Minibinder variants against a bacterial DUF3806 domain-containing protein

Target sequence: MEQRVEAPNDEDLARIERQREWVRGHFEPASQPLYEEYDQKLRLLDAILQNGWIEPSETWKLQSLGITLGDAFVQRCGFEWVSVEDEYGRDPALRLPGTTIILYPLTMISKRVERGESVDVYSLIDGVAQKADELRASLQQPT

Starting binder, 65 residues: SSEEEEDLATDVSVDGSNRLEYYRYMASAAEDEAMEKAAKASLEAIKKAAEEGGSLSSQYFFPPQ

A model of the two together, with the target as the first chain:
Amino acid sequence: MEQRVEAPNDEDLARIERQREWVRGHFEPASQPLYEEYDQKLRLLDAILQNGWIEPSETWKLQSLGITLGDAFVQRCGFEWVSVEDEYGRDPALRLPGTTIILYPLTMISKRVERGESVDVYSLIDGVAQKADELRASLQQPT
Amino acid sequence: SSEEEEDLATDVSVDGSNRLEYYRYMASAAEDEAMEKAAKASLEAIKKAAEEGGSLSSQYFFPPQ
Repeated sequence: MEQRVEAPNDEDLARIERQREWVRGHFEPASQPLYEEYDQKLRLLDAILQNGWIEPSETWKLQSLGITLGDAFVQRCGFEWVSVEDEYGRDPALRLPGTTIILYPLTMISKRVERGESVDVYSLIDGVAQKADELRASLQQPT
Repeated sequence: SSEEEEDLATDVSVDGSNRLEYYRYMASAAEDEAMEKAAKASLEAIKKAAEEGGSLSSQYFFPPQ
């Protein structure tokens, strides 16, 4: 089955927004605009994880954290939201514009938490961003 | 470590390969809706407990700027 990568349709965007809204809802109402700040996204994710309020089996919640981490990648690395459709279904992902590079933020936190790992979101985003830069540089070599 | 290298390969790749299969938005609309409803109820319970006496940590409810 070939993978199809395309811009999110309205249904894709609405589903992303519902999970984003759940994460943003952890700020008090007057503080919800802080979600738009890169550092505040990471601070919120770290706080949610460190308080232990999400069980490893709560897949929807863990993926919602992945949506917010994806929003941080848009700001930090210039990724754009796309929809990926293949044999595993249709899910949101990130693509680096002008390249074939795909990032899957929905599983970045969940796969580690499900294994019983503590997740340091600051170290995690740093490591993946560095890998993305390495991949981008490798694709700029002419054949 | 090799586990860290495998994690990075499933986080980001040059062509989107190694996508993990067990996370989907679209597997069942009813299941997604039920999980979402439960998650929203869980968040509301946290907010209500903080309002009624603050026995929970307030880190999820940051002060206004």

The site spans several patches of the DUF3806 protein. The binder's first helix sets acidic side chains against target K111, R112 and R115, and the following loop runs along target I102 and L103. Helix 2 reaches target D86 and D91, helix 3 lies across target W22, W60 and K61, and the C-terminal tail rests near target F27, L44 and W53.

All structures and binding outcomes here come from computation, not from measurement. Each trial changes the current lead, initially the starting binder, and is compared with it.

1. L43K puts a lysine in helix 3, where the leucine lies against target W22, G25 and H26. The variant ranks lower. It has no reliable pose, but a likely reason is that this partly aromatic patch suits a nonpolar side chain better than a charged one.

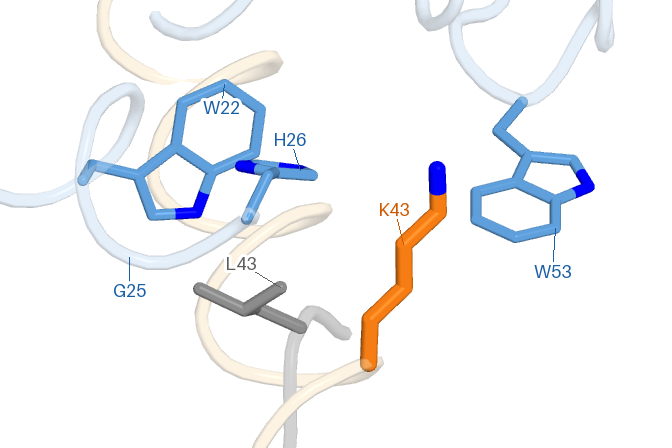
L43K overlaid on the earlier pose near target W22, G25 and H26, with the old side chain gray, the new one orange and target residues blue. In every panel, a dashed line is a polar contact in that particular model; the text follows the consensus of the predictions, so the two can differ.

2. A39Y enlarges a helix 3 alanine that sits among target W22, W60 and K61 and makes a backbone hydrogen bond to W22. The modelled interaction gets weaker, and the binder cannot be placed with confidence. The space beside the two tryptophans is probably too small for a tyrosine ring.

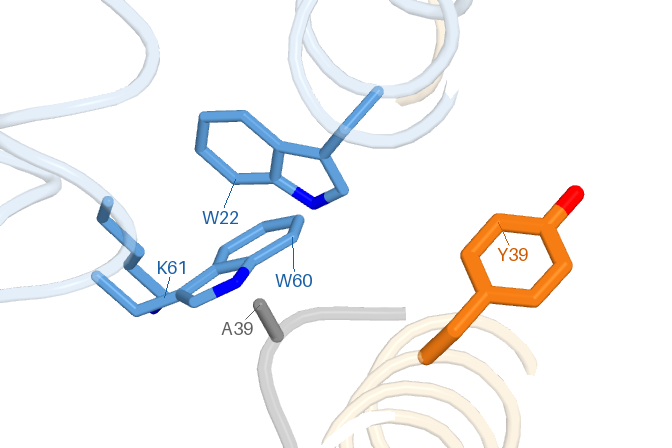
A39Y overlaid on the earlier pose, with target W22, W60 and K61.

3. E36Q neutralizes a helix 3 glutamate that touches target R18 and W60 and forms a salt bridge with the arginine. This design ranks lower, with no dependable pose. Glutamine is nearly the same size, so the lost negative charge is the likely cause.

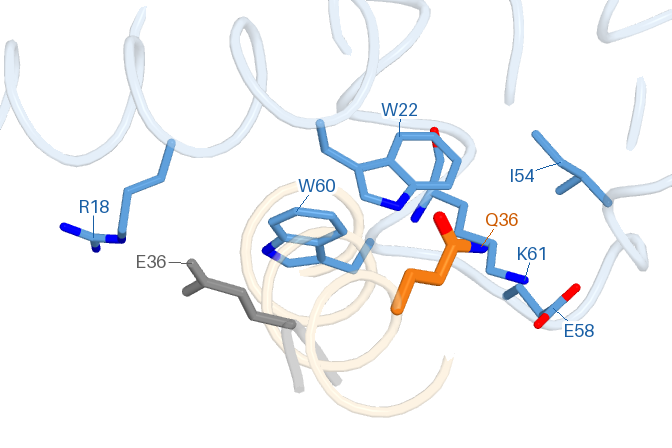
E36Q overlaid on the earlier pose, near target R18, W22 and W60.

4. A39M and F62L are made together. The alanine contacts target W22, W60 and K61, while the tail phenylalanine contacts target F27, R43 and L44 and has a backbone hydrogen bond to S31. The pair weakens the modelled interaction and leaves the pose uncertain. Methionine may crowd the tryptophans, though this trial alone cannot separate the changes.

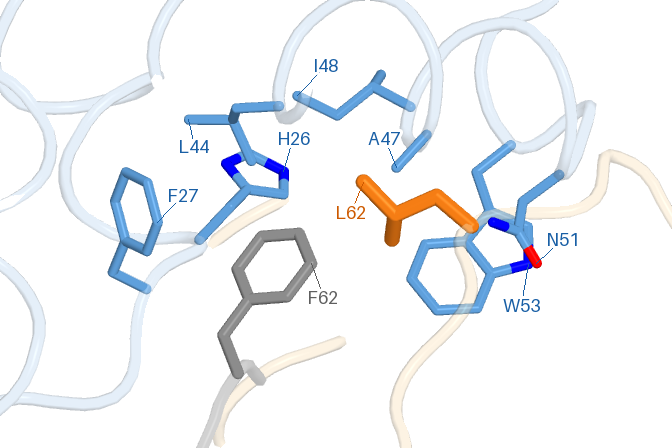
F62L in the double variant, overlaid on the earlier pose near target F27, L44 and W53.

5. F62L alone replaces the ring lying against target F27, R43 and L44. The rank is about the same, and the change is not kept. Leucine retains only the contact with target F27, so the ring seems dispensable here, which points to A39M as the liability in trial 4.

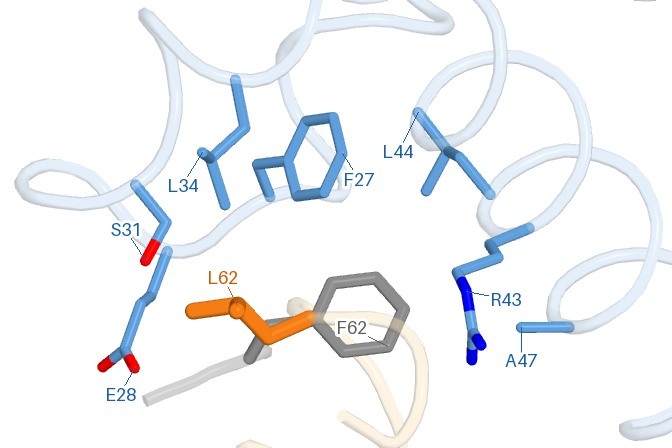
F62L with target F27, S31, R43 and L44.

6. S42E replaces a helix 3 serine that hydrogen-bonds to target K61. The modelled interaction gets stronger, and this variant becomes the current lead. The glutamate forms a salt bridge with K61, which apparently outweighs having target E58 nearby. Contacts also shift elsewhere: binder D32, K47 and Q59 now meet target W60, G25 and W53, respectively, while binder F62 leaves target F27 and R43.

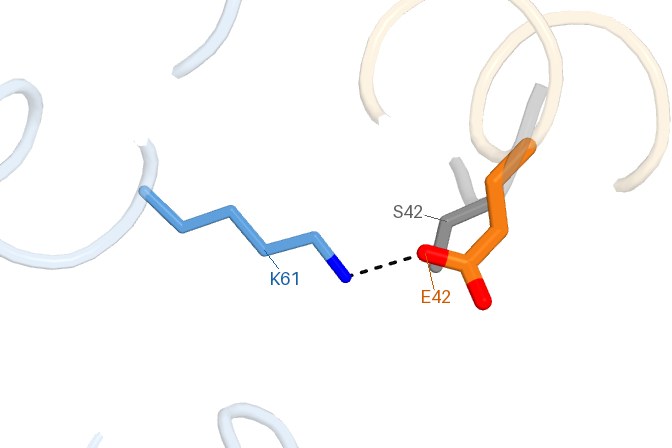
S42E beside target K61.

7. Y25T shortens a helix 2 tyrosine that, in the current lead, rests on target T107 and K111. The ranking holds level, and the lead stays. Threonine hydrogen-bonds to target T59 instead, and neighboring contacts are both made and broken, so the gains and losses may cancel.

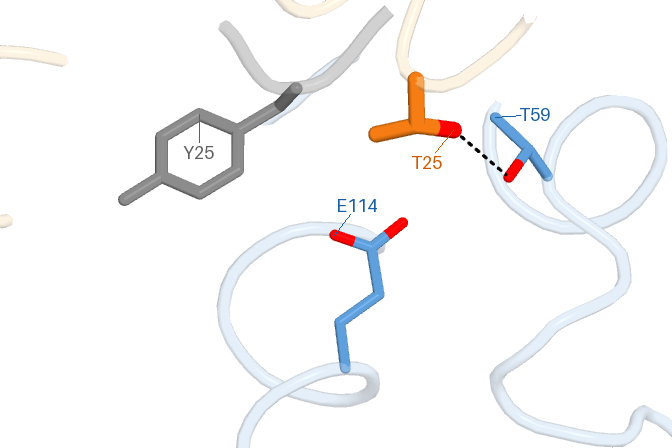
Y25T near target T59 and E114, with the old binder overlaid on the new pose.

8. P64E swaps a tail proline that touches target R43 for a glutamate. The modelled interaction is essentially unchanged, so the proline stays. Despite their opposite charges, the glutamate only grazes R43, perhaps because the chain end is too mobile to hold a salt bridge.

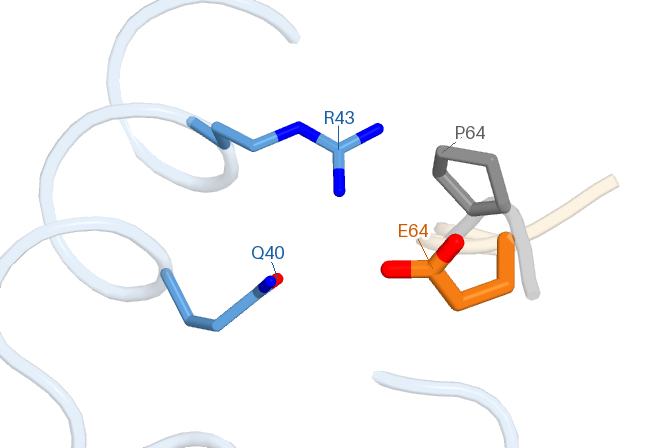
P64E with target Q40 and R43.

9. V12Y alters the loop after helix 1, where the valine nestles among target L103, V128, K131 and L135. It ranks lower. Tyrosine keeps only L103 and K131, and binder D11 and V14 also lose nonpolar contacts. The ring is probably too bulky for the loop to sit closely on this hydrophobic patch.

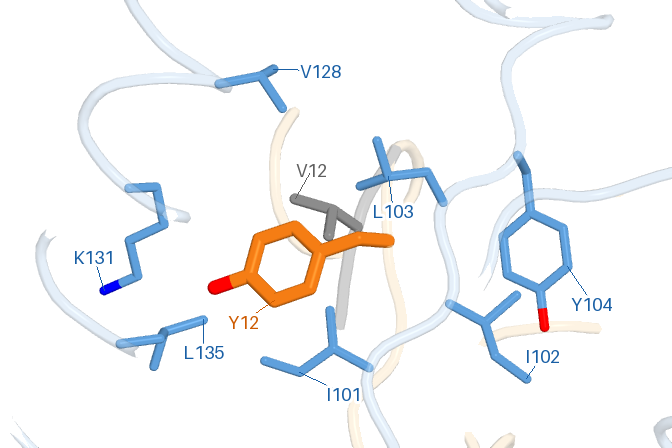
V12Y among target L103, V128, K131 and L135.

10. R19L is paired with E36D. The helix 2 arginine forms salt bridges with target D86 and D91, hydrogen-bonds to the G89 backbone and touches V84 and Y104; the glutamate pairs with target R18. The modelled interaction gets weaker. The pose shifts, leucine merely brushes target Y88, and aspartate touches target R18 and W60 without a salt bridge. Lost charge pairing is a plausible cause at either position.

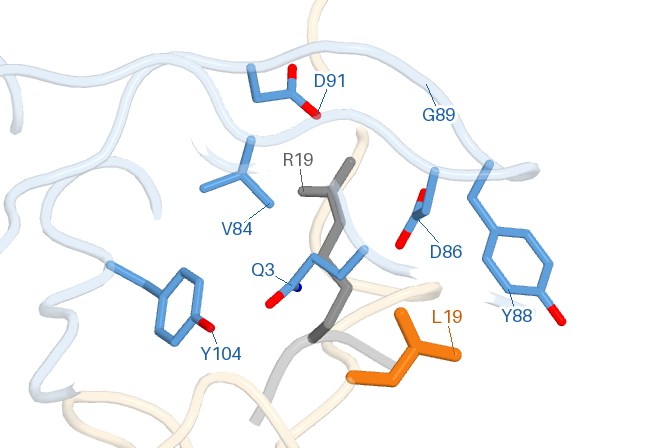
R19L with target D86, Y88, G89 and D91.

11. Y25D and L43Y replace the tyrosine on target T107 and K111 and the leucine on target W22, G25 and H26. The variant ranks far lower, and its pose is too uncertain to read. Aspartate may give up useful packing, or tyrosine may overfill the leucine's place, but neither change is tested alone.

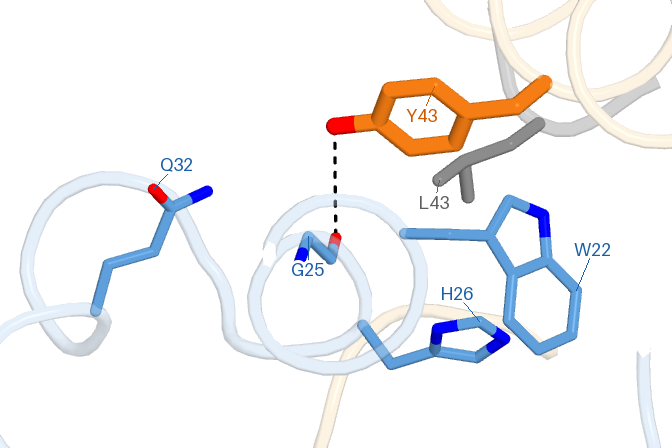
L43Y near target W22, G25 and H26.

12. A39E and K40E put two acids in helix 3. The alanine sits against target W22, W60 and K61, and the lysine is close to the similarly charged target R18. Here the modelled interaction gets much weaker, and no trustworthy pose emerges. K40E might be expected to relieve repulsion, so the earlier results at position 39 make A39E the likelier culprit, though that is unproven.

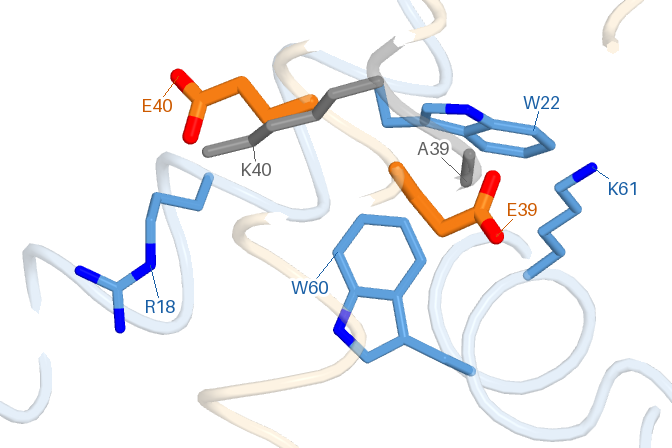
A39E and K40E with target R18, W22, W60 and K61.

13. P64D puts an aspartate in place of the proline next to target R43. The rank hardly moves, and the change is dropped. Aspartate makes no lasting contact with the target, which, together with trial 8, suggests that this position contributes little.

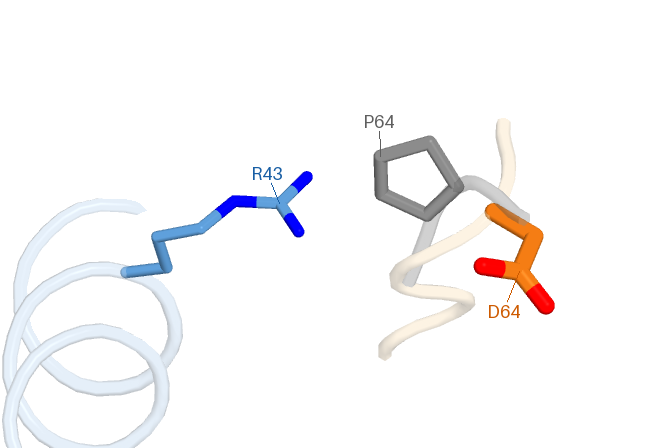
P64D with target R43.

14. R19K and Y22L both fall in helix 2. The arginine bridges target D86 and D91, and the tyrosine lies against target D91, Y104 and T107. The result is level with the current lead, which is retained. Lysine preserves both salt bridges and hydrogen-bonds to the backbone of target V84 and G89, while leucine keeps only Y104. A positive charge at binder position 19 may therefore matter more than which residue supplies it.

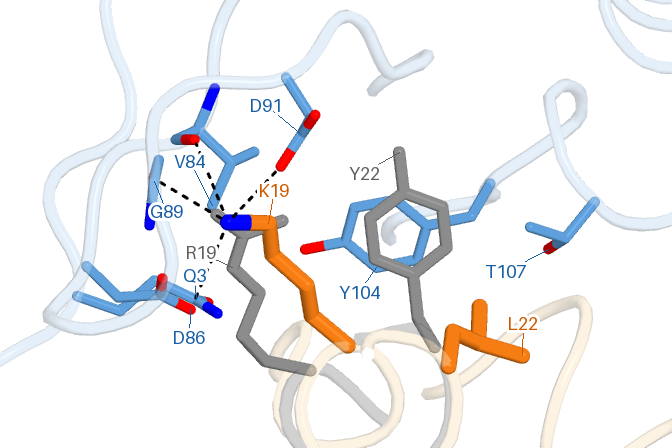
R19K and Y22L with target D86, D91, Y104 and T107.

15. L43E puts an acid where the leucine meets target W22, G25 and H26. The modelled interaction gets weaker. Glutamate makes only glancing contact with W22 and G25. Since both charges rank lower at this position, lost hydrophobic packing is a likelier explanation than the sign of the charge.

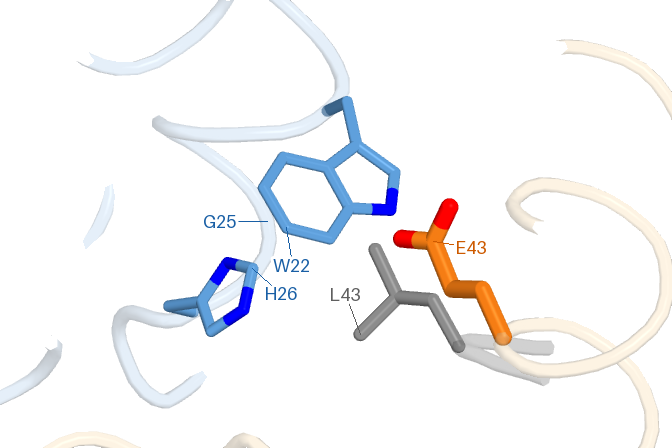
L43E beside target W22, G25 and H26.

16. F61Q changes a tail phenylalanine that, in the current lead, touches target F27, L44 and A47 and makes backbone hydrogen bonds with H26 and E28. The variant ranks higher and becomes the current lead, keeping S42E. Glutamine retains the bond to target H26 and lies against E28. Binder Y60 takes over target L44 and A47, and binder Q59 now pairs with the E28 backbone. The gain may come from this rearranged tail more than from the glutamine's own contacts.

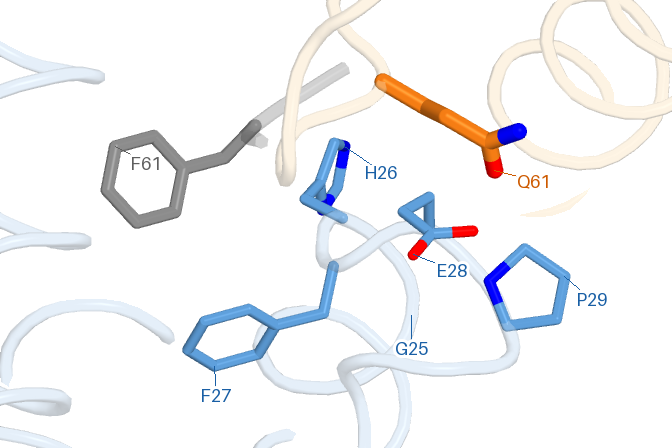
F61Q near target H26, F27 and E28, with the old binder overlaid on the new pose.

17. Y60L replaces the tail tyrosine that now rests on target F27, L44 and A47. The design ranks far lower. Leucine finds no stable contact, and binder F62 loses target L44 too. A large aromatic side chain at position 60 appears to anchor this arrangement of the tail.

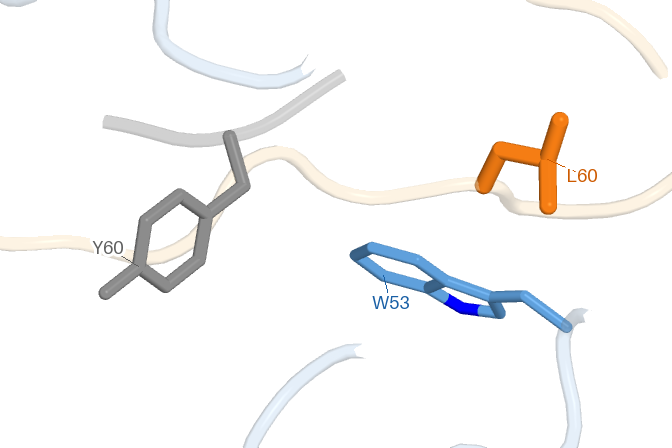
Y60L and target W53, with the old binder overlaid on the new pose.

18. Q59L replaces a tail glutamine whose backbone hydrogen-bonds with that of target E28. Little changes in the modelled interaction, and the glutamine stays. Leucine preserves the bond and adds a contact with target F27. The useful interaction here probably belongs to the main chain, which either residue can supply.

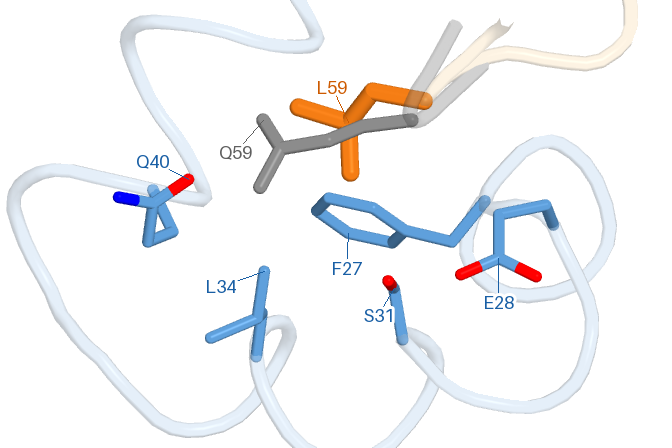
Q59L with target F27 and E28.

19. Y23R and A27L change a helix 2 tyrosine that touches target Y88 and an alanine in the next loop that touches target T59. Together they make the modelled interaction stronger, and both are kept. Arginine stays against Y88, hydrogen-bonds to its backbone and adds a salt bridge with target D91, while leucine reaches target W60 as well as T59. The added charge pairing, the wider hydrophobic contact or both could account for the gain.

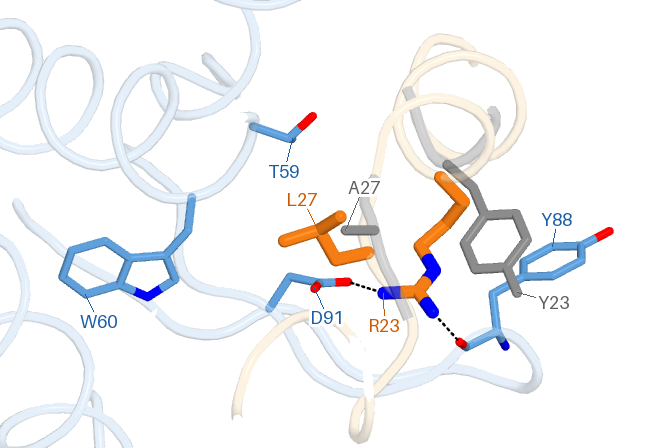
Y23R and A27L with target T59, W60, Y88 and D91.

The best design overall is that of trial 19, carrying Y23R, A27L, S42E and F61Q. It ranks far higher than the starting binder, and its interface is predicted with confidence.

Final sequence: SSEEEEDLATDVSVDGSNRLEYRRYMLSAAEDEAMEKAAKAELEAIKKAAEEGGSLSSQYQFPPQ

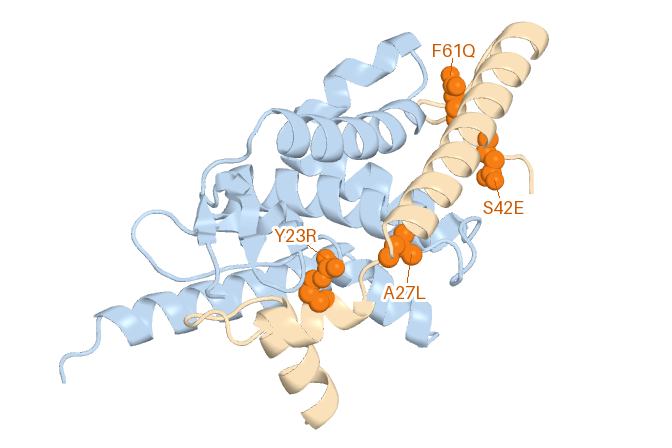
The final complex, with the target pale blue, the binder pale orange and the side chains from Y23R, A27L, S42E and F61Q as orange spheres.

Around target W22, W60 and K61, the predictions favor a closely fitting helix, with a small alanine at binder position 39 and a nonpolar leucine at 43. Glutamates at binder positions 36 and 42 complete this face by pairing with target R18 and K61. At target D86 and D91, the preference is for positive charge, from arginine or lysine at binder position 19. Binder R23 and L27 are favored as a pair.

Elsewhere, the models favor a compact valine at binder position 12, against target L103 and V128, and an aromatic residue at 60, against target F27, L44 and A47. Glutamine at binder position 61 goes with a tail whose backbone pairs with target H26 and E28. Binder E3, D7 and D11 keep their salt bridges to the target's basic patch, though no trial tests them. The single changes at binder positions 25, 59, 62 and 64 make little difference. The predictions argue against a larger side chain at 39, a bulky ring at 12, either charge at 43, removing the ring at 60, and giving up the salt bridge at 36 or, less certainly, those at 19.